Review of nanobody variants against a nitrite reductase small subunit

The target is the small subunit of assimilatory nitrite reductase [NAD(P)H] from Bacillales: MAFVEAGRKVFVANRNELTVGLGKKVEIEGRELALFMQEDGSVRVLDNKCPHKGGPLSEGIVSGNYVYCPLHDWKICMKTGSAQGGDQGNVACFTVKVEGDNIYVFI

The starting nanobody, numbered sequentially rather than by an antibody scheme, is: EVQLVESGGGLVQPGGSLTLSCAASGFTVSSNITAWYRQAPGKKRELVAGINPDASTKYMDSVKGRFTISRDNAKNSVYLQMNSLRAEDTAVYYCAALVKPPREGLYWGQGTLVTVSS

Predicted structure:
Amino acid sequence: MAFVEAGRKVFVANRNELTVGLGKKVEIEGRELALFMQEDGSVRVLDNKCPHKGGPLSEGIVSGNYVYCPLHDWKICMKTGSAQGGDQGNVACFTVKVEGDNIYVFI
Amino acid sequence: EVQLVESGGGLVQPGGSLTLSCAASGFTVSSNITAWYRQAPGKKRELVAGINPDASTKYMDSVKGRFTISRDNAKNSVYLQMNSLRAEDTAVYYCAALVKPPREGLYWGQGTLVTVSS
């Protein structure tokens, strides 16, 4: 399980900028993050770089708790950041706070 | 068997228009996320447009206002209408779908070449 320790709260996006099933890239303090809104309205935030050669997860497609990297179809669990199947690797997952329509991450 | 078959690529002048088609089988386009990606020579594959089951869409910034993704559920097909084409739109365009269980996975078509040249 990959995680990022709780840190400073940073605004990353408004909820209405997100579409269920399709990711959004944001750049915050030198980091590329991928944001995904789920069907229940919750938001997942991952490092944007797929463990395999840095493919942009924000350009991936989401089903359930998984995002599929477009470079080599790696399936990444958005809850844990872990590659699935026989694939090896992890991406950082970030703690998210939503206040009204504002999305924050702790970095 | 899941299949995606693109068509409609070709040579077109700058400022012209082209419609790409993606015929899907083995899943329904209305129930699964579908998307168009493109890959220019020497470049990585990039998302051009995507459409959700609820019909909401996403576009890469450089094509916004020029390209439109759509689908026809009766024909089980996805389309990319490309208007105001520019040389930088030259690429192989791929249809992709993220199919739900039991055949869960990301599936790709063979690609169709679009060349924008004066």
């Amino acid at each position: 399980m990959a995680f990022v320790e709780a840190g400073r709260k940073v605004f990353v996006a408004n909820r209405n900028e997100l579409t269920v099933g399709l990711g959004k890239k944001v750049e915050i303090e030198g980091r590329e993050l991928a944001l995904f809104m789920q069907e229940d309205g919750s938001v997942r935030v991952l490092d944007n770089k797929c463990p395999h050669k840095g493919g942009p997860l924000s350009e991936g497609i989401v089903s359930g708790n998984y995002v599929y990297c477009p470079l080599h179809d790696w399936k990444i669990c958005m809850k844990t950041g872990s590659a699935q199947g026989g694939d090896q690797g992890n991406v950082a997952c970030f703690t998210v706070k939503v206040e009204g329509d504002n999305i924050y991450v702790f970095i | 068997e899941v299949q995606l078959v693109e068509s409609g690529g070709g040579l077109v002048q700058p400022g012209g228009s082209l419609t790409l088609s993606c015929a899907a089988s083995g899943f329904t386009v209305s129930s699964n996320i579908t998307a168009w990606y493109r890959q220019a020579p020497g470049k990585k594959r990039e998302l051009v447009a995507g459409i959700n089951p609820d019909a909401s869409t996403k576009y890469m910034d450089s094509v916004k206002g020029r390209f439109t993704i759509s689908r026809d559920n009766a024909k089980n097909s996805v389309y990319l209408q490309m208007n105001s084409l520019r040389a930088e739109d030259t690429a192989v365009y791929y249809c992709a779908a993220l199919v739900k269980p039991p055949r869960e996975g990301l599936y790709w078509g063979q690609g169709t070449l679009v060349t924008v040249s004066s």

Nothing here was measured; all structures and binding effects are computational predictions.

The first candidate, N52R+S56Q+L98Y, has weaker predicted binding than the starting design, which remains the parent. In the parent, binder N52 hydrogen-bonds to the backbone of target V20, binder S56 grazes target T19, and binder L98 rests on target I61, V62, S63 and Y68. Larger side chains may disturb these contacts, but the candidate has no reliable pose to confirm it.

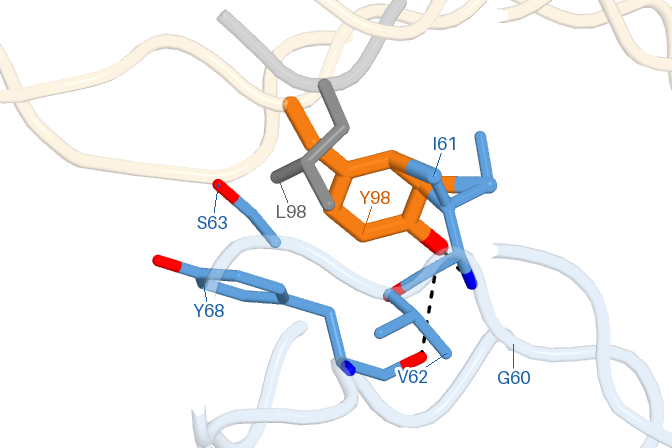
L98Y near target I61, V62, S63 and Y68, with the old side chain gray, the new one orange and target residues blue. In every panel, a dashed line is a polar contact in that particular model; some don't hold up in repeat predictions, and the text doesn't count them.

I33Y+S56D+L106W is far less likely to bind, by the model. The parent's I33 sits against target G21 and I61, and its L106 against target Y68 and D73. Bulky rings may fit poorly there, though their placement is uncertain and the new charge at 56 could also matter.

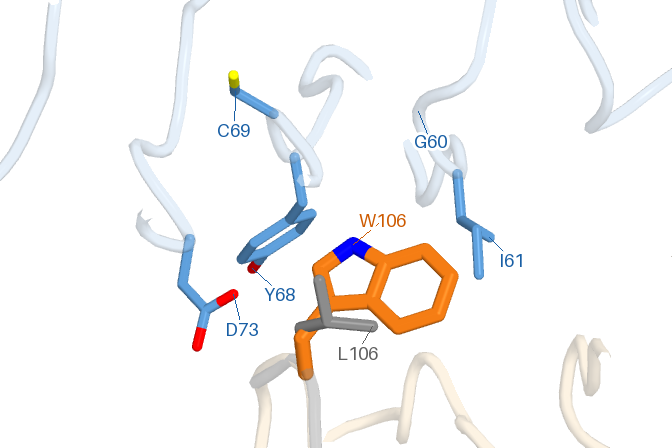
L106W, overlaid on the parent's pose, near target I61, Y68 and D73.

With L98I+L106I, predicted binding is much weaker. Both leucines, in the binder's CDR3, touch target Y68. Isoleucine keeps their size and hydrophobicity but branches nearer the backbone, which suggests a problem of shape at one or both positions.

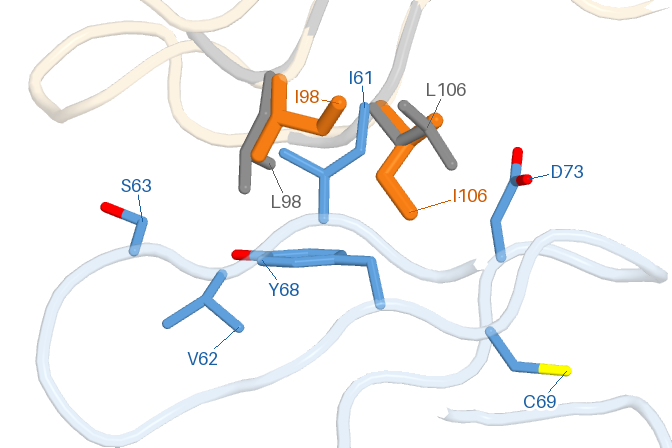
L98I+L106I, overlaid on the parent's pose, near target I61, S63, Y68 and D73.

I33N+S56T weakens predicted binding. A polar amide replaces the hydrocarbon that binder I33 lays against target G21 and I61. That is a plausible cost, although the edit at 56 cannot be excluded.

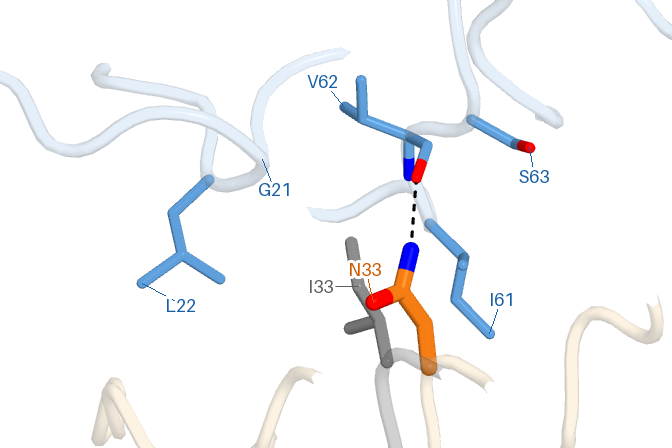
I33N beside target G21, L22 and I61.

L106F alone makes the nanobody less likely to bind, by the model. A rigid ring replaces the leucine lying against target Y68 and D73. The complex is too uncertain to show where that ring goes.

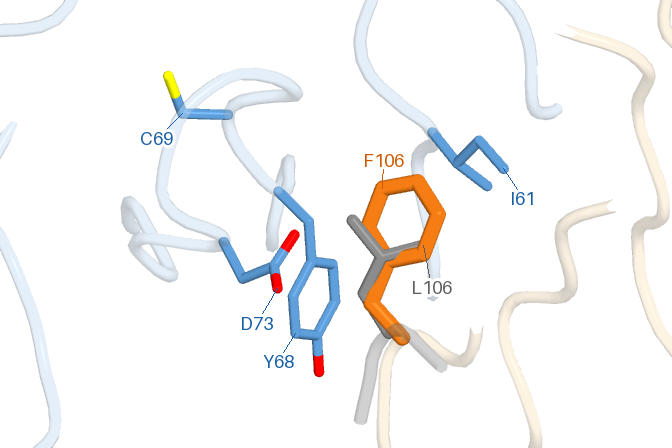
L106F near target I61, Y68 and D73.

Predicted binding is weaker for N52P+L106I. Proline cannot donate the hydrogen bond that binder N52 offers the backbone of target V20, and it constrains CDR2. Isoleucine may also alter the packing against target Y68, so either edit could be responsible.

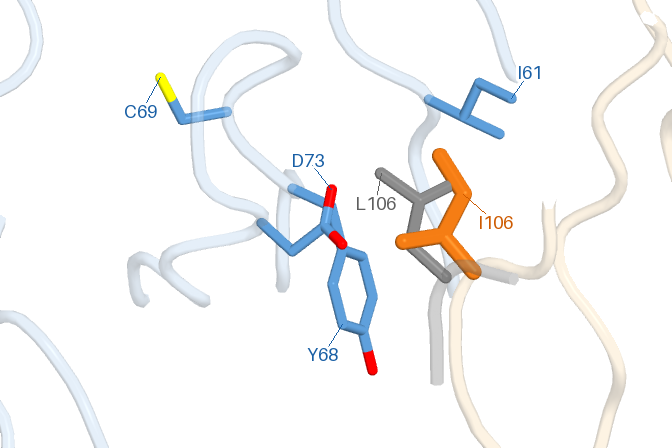
L106I near target I61, Y68 and D73.

D54R+S56G+L106F gives much stronger predicted binding and becomes the parent. Binder F106 lies against target I61 and P70, whereas leucine met Y68 and D73. Binder G56 brushes target L22 as well as T19, and R54, like the aspartate before it, has no steady partner. Elsewhere, binder I33 gains packing with target L22, and binder K58 with target G23. Since L106F alone was unfavorable, the gain appears to need one or both CDR2 edits, perhaps because glycine lets that loop settle against the target.

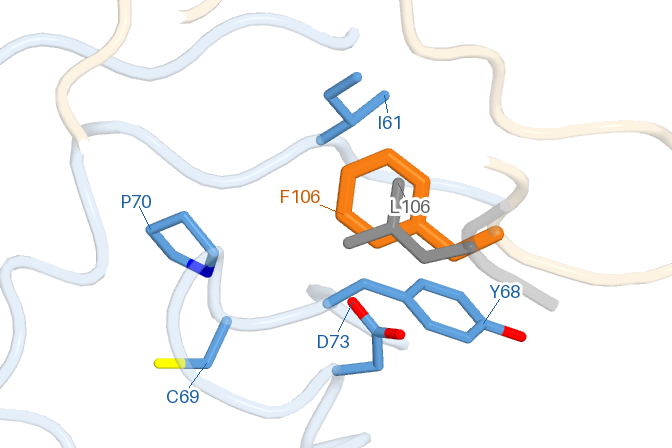
L106F among target I61, Y68, P70 and D73.

Against this new parent, K58Q+L98I+E104R is far less likely to bind, by the model. Binder K58 lies along target L22 and G23 and hydrogen-bonds to the backbone of G23 and S58, which the shorter glutamine may not reach. Binder E104 hydrogen-bonds to target Y68 and forms a salt bridge with K75, so arginine would bring like charges together. The share of L98I cannot be separated.

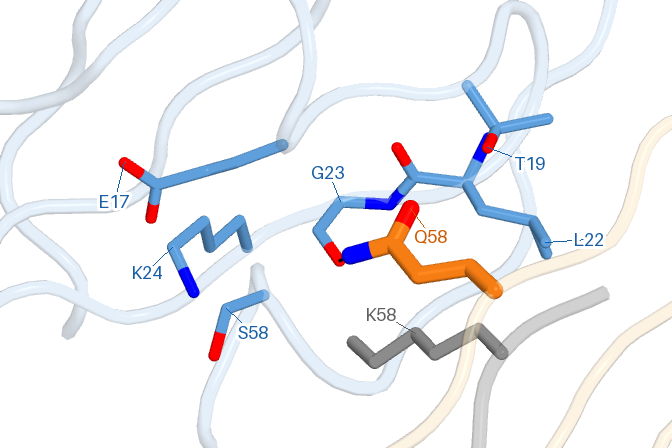
K58Q near target L22, G23 and S58.

R54P+K58N sharply weakens predicted binding. Asparagine is probably too short to replace the binder's lysine at the backbone of target G23 and S58. Binder R54 has no steady contact to lose, but proline could reshape its loop.

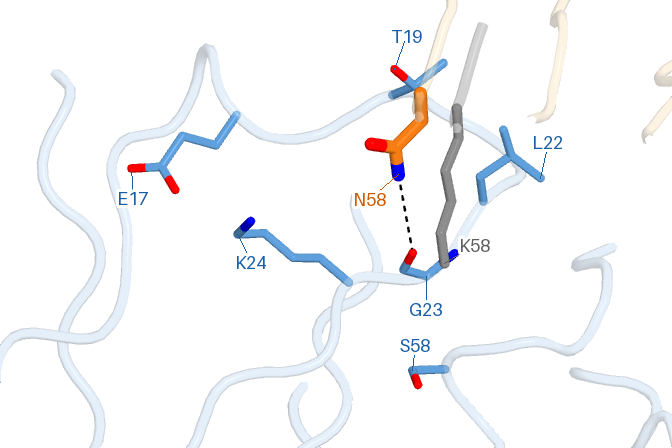
K58N near target L22, G23 and S58.

For A35F+N52L, predicted binding is much weaker. Binder A35 only skims target I61, and there may be no room for a ring. Leucine at 52 also lacks the amide that bonds to the backbone of target V20.

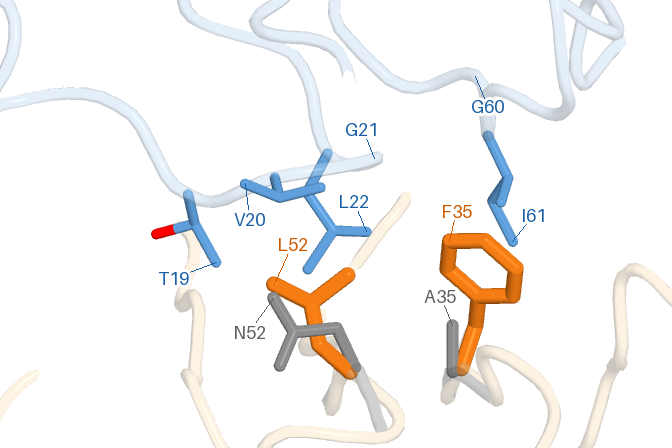
A35F+N52L, overlaid on the parent's pose, near target V20, G21, L22 and I61.

The model rates I33W+I51Y+K58A far less likely to bind. In the parent, all of these positions touch target L22, though I51 does so only lightly. The candidate adds large rings while removing the lysine's packing and hydrogen bonds, and without a dependable pose, crowding cannot be told from lost contact.

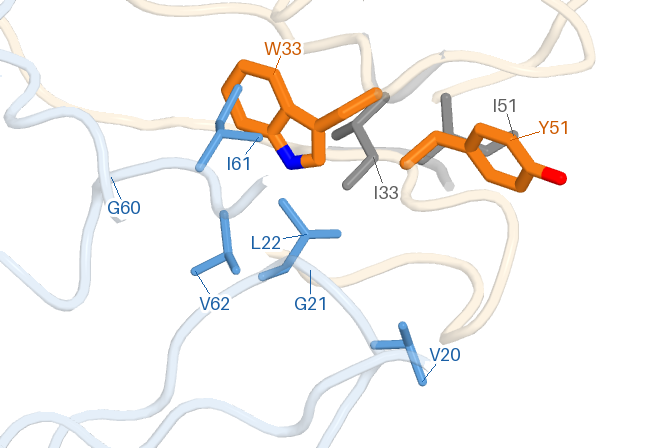
I33W+I51Y, overlaid on the parent's pose, near target G21, L22 and I61.

G56R on its own leaves predicted binding much weaker. The binder's glycine makes only glancing contact with target T19 and L22, so lost packing hardly explains the result. Arginine may crowd the site or disfavor a backbone shape that glycine allows.

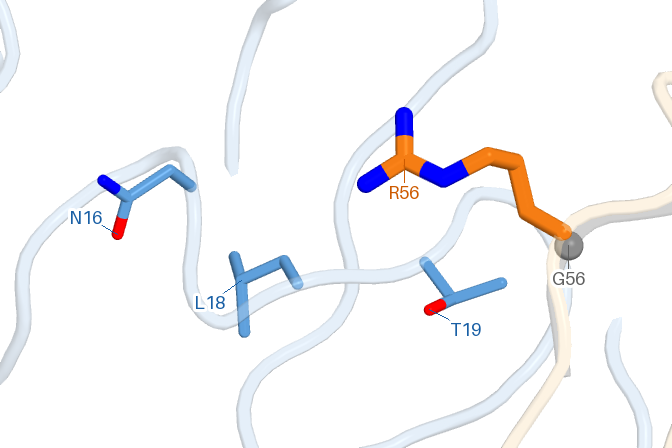
G56R near target N16, L18 and T19.

G50D+F106Y is much less likely to bind, by the model. Aspartate brings a charge to where binder G50 grazes the hydrophobic target L22, and tyrosine adds a hydroxyl to the ring resting on target I61 and P70. Burying either polar group could be costly.

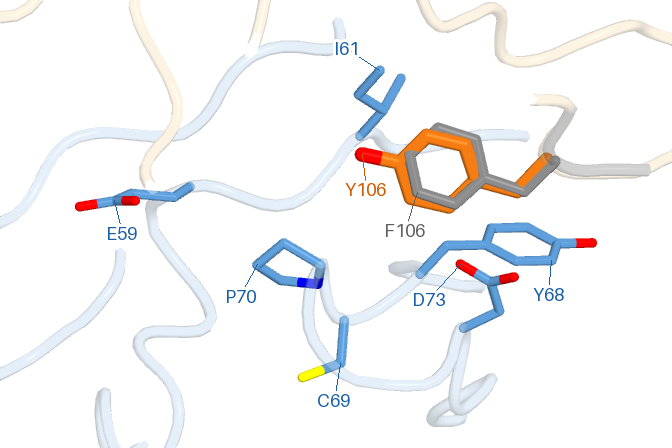
F106Y, overlaid on the parent's pose, near target I61, Y68 and P70.

With L98I+F106L, predicted binding is stronger, and both edits are carried forward. Binder I98 keeps contact with target I61, S63 and Y68 but gives up V62, while the restored L106 returns from target I61 and P70 to Y68 and D73. Neither edit is isolated. L98I also appeared in much weaker candidates, so its companion edits or the surrounding sequence probably mattered there.

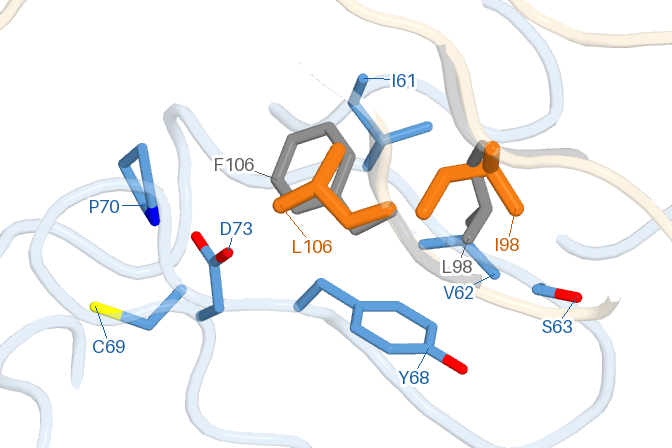
L98I+F106L among target I61, S63, Y68, P70 and D73.

L106N weakens predicted binding. The binder's asparagine still touches target Y68 and D73 and even adds a hydrogen bond to D73. That bond apparently does not repay the cost of taking an amide out of water and losing leucine's nonpolar surface beside the tyrosine ring.

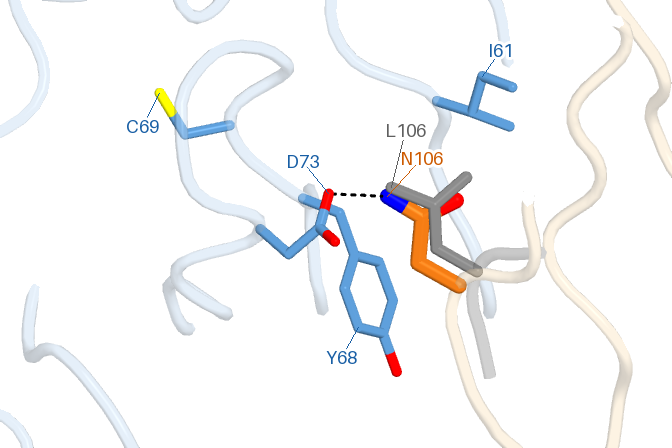
L106N beside target Y68 and D73.

K58L makes binding far less likely, by the model. Leucine could in principle pack against target L22, but its side chain cannot hydrogen-bond to the backbone of target G23 or S58. This single edit is the clearest sign that the binder lysine's reach and charged tip matter.

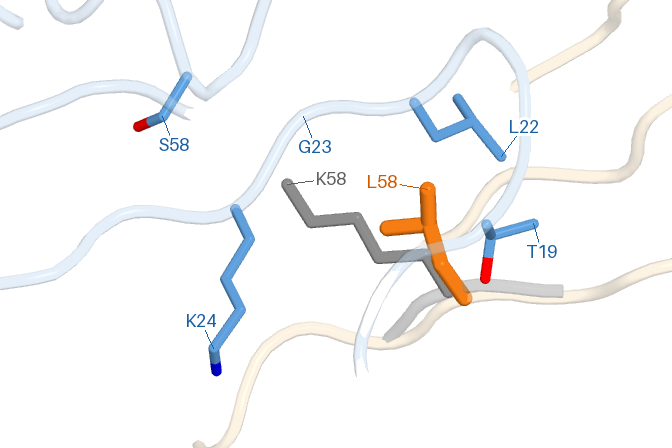
K58L, overlaid on the parent's pose, near target L22, G23 and S58.

N32Y strengthens predicted binding and joins the parent. Neither residue at this CDR1 position touches the target steadily. Elsewhere, binder R54 gains a salt bridge with target E39, and binder E104 gains a hydrogen bond to target S63 and packing against Y68. The effect seems indirect, perhaps through loop positioning, but the contacts do not show how.

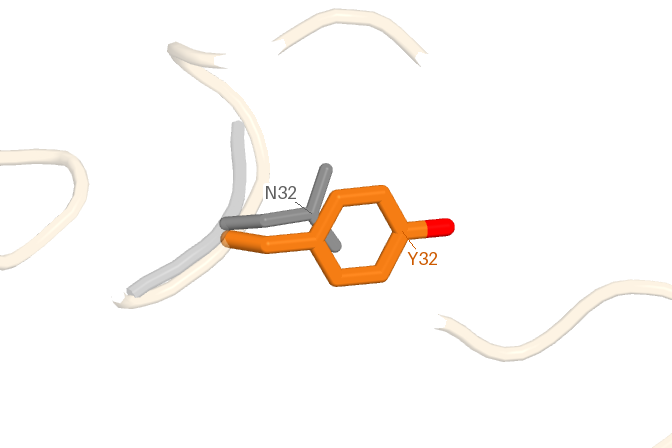
N32Y, with no target residue close enough to be drawn.

Predicted binding is much weaker with N52Y. The binder loses the small amide that bonds to the backbone of target V20, and tyrosine probably cannot reproduce that geometry. This agrees with the weaker candidates carrying arginine, proline or leucine here.

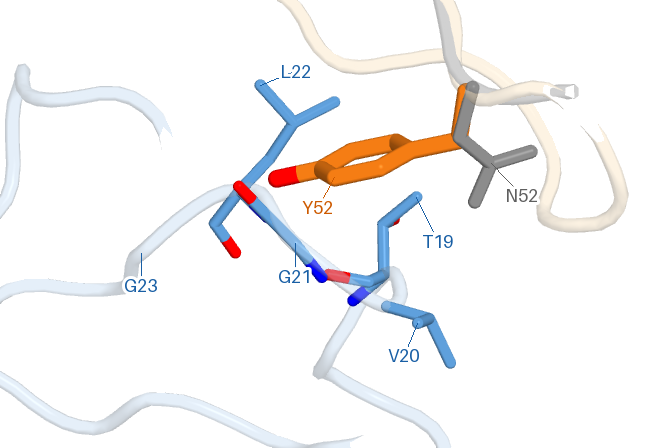
N52Y, overlaid on the parent's pose, near target T19, V20 and G21.

The best design overall is N32Y+D54R+S56G+L98I, which has a confidently modelled interface and much stronger predicted binding than the start: EVQLVESGGGLVQPGGSLTLSCAASGFTVSSYITAWYRQAPGKKRELVAGINPRAGTKYMDSVKGRFTISRDNAKNSVYLQMNSLRAEDTAVYYCAAIVKPPREGLYWGQGTLVTVSS

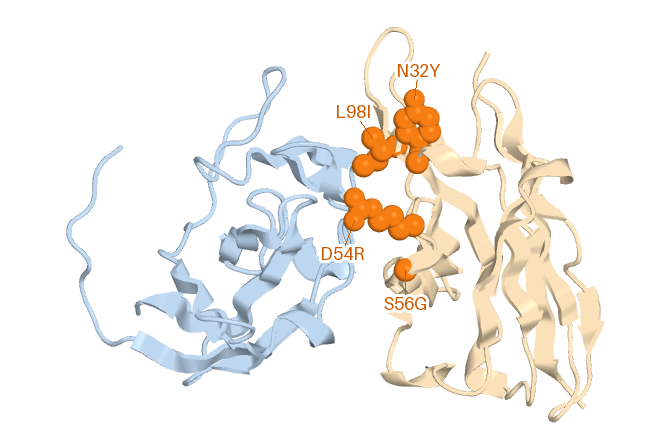
The whole final complex, with the target pale blue, the binder pale orange and side chains that differ from the start as orange spheres.

The predictions favor a binder that fits the target's T19 to G23 loop closely. That means a compact amide at binder 52 for the backbone of target V20, lysine at 58 for the backbone of target G23 and S58, and an aliphatic side chain at 33 against target G21, L22 and I61. Binder G56 and R54 are favored as a pair, with R54 reaching target E39 once binder Y32 is present, and the backbone of binder T57 bonds to target T19.

Around target Y68, the predictions favor aliphatic packing from binder I98 and L106, with an acidic E104 to meet target K75 and S63. Framework residues, none of them varied, complete the modelled site: binder Y37 and L47 engage target E59, binder Y37 and W108 rest on target P70, W108 bonds to target D73, and binder K44 touches target L71.

Single edits argue against tyrosine at binder 52, arginine at 56, leucine at 58 and asparagine at 106, while phenylalanine at 106 depends on its context. Large rings at 33, 35 and 51, an acid at 50 and a positive charge at 104 also look unfavorable in the predictions, though that evidence comes only from combined edits.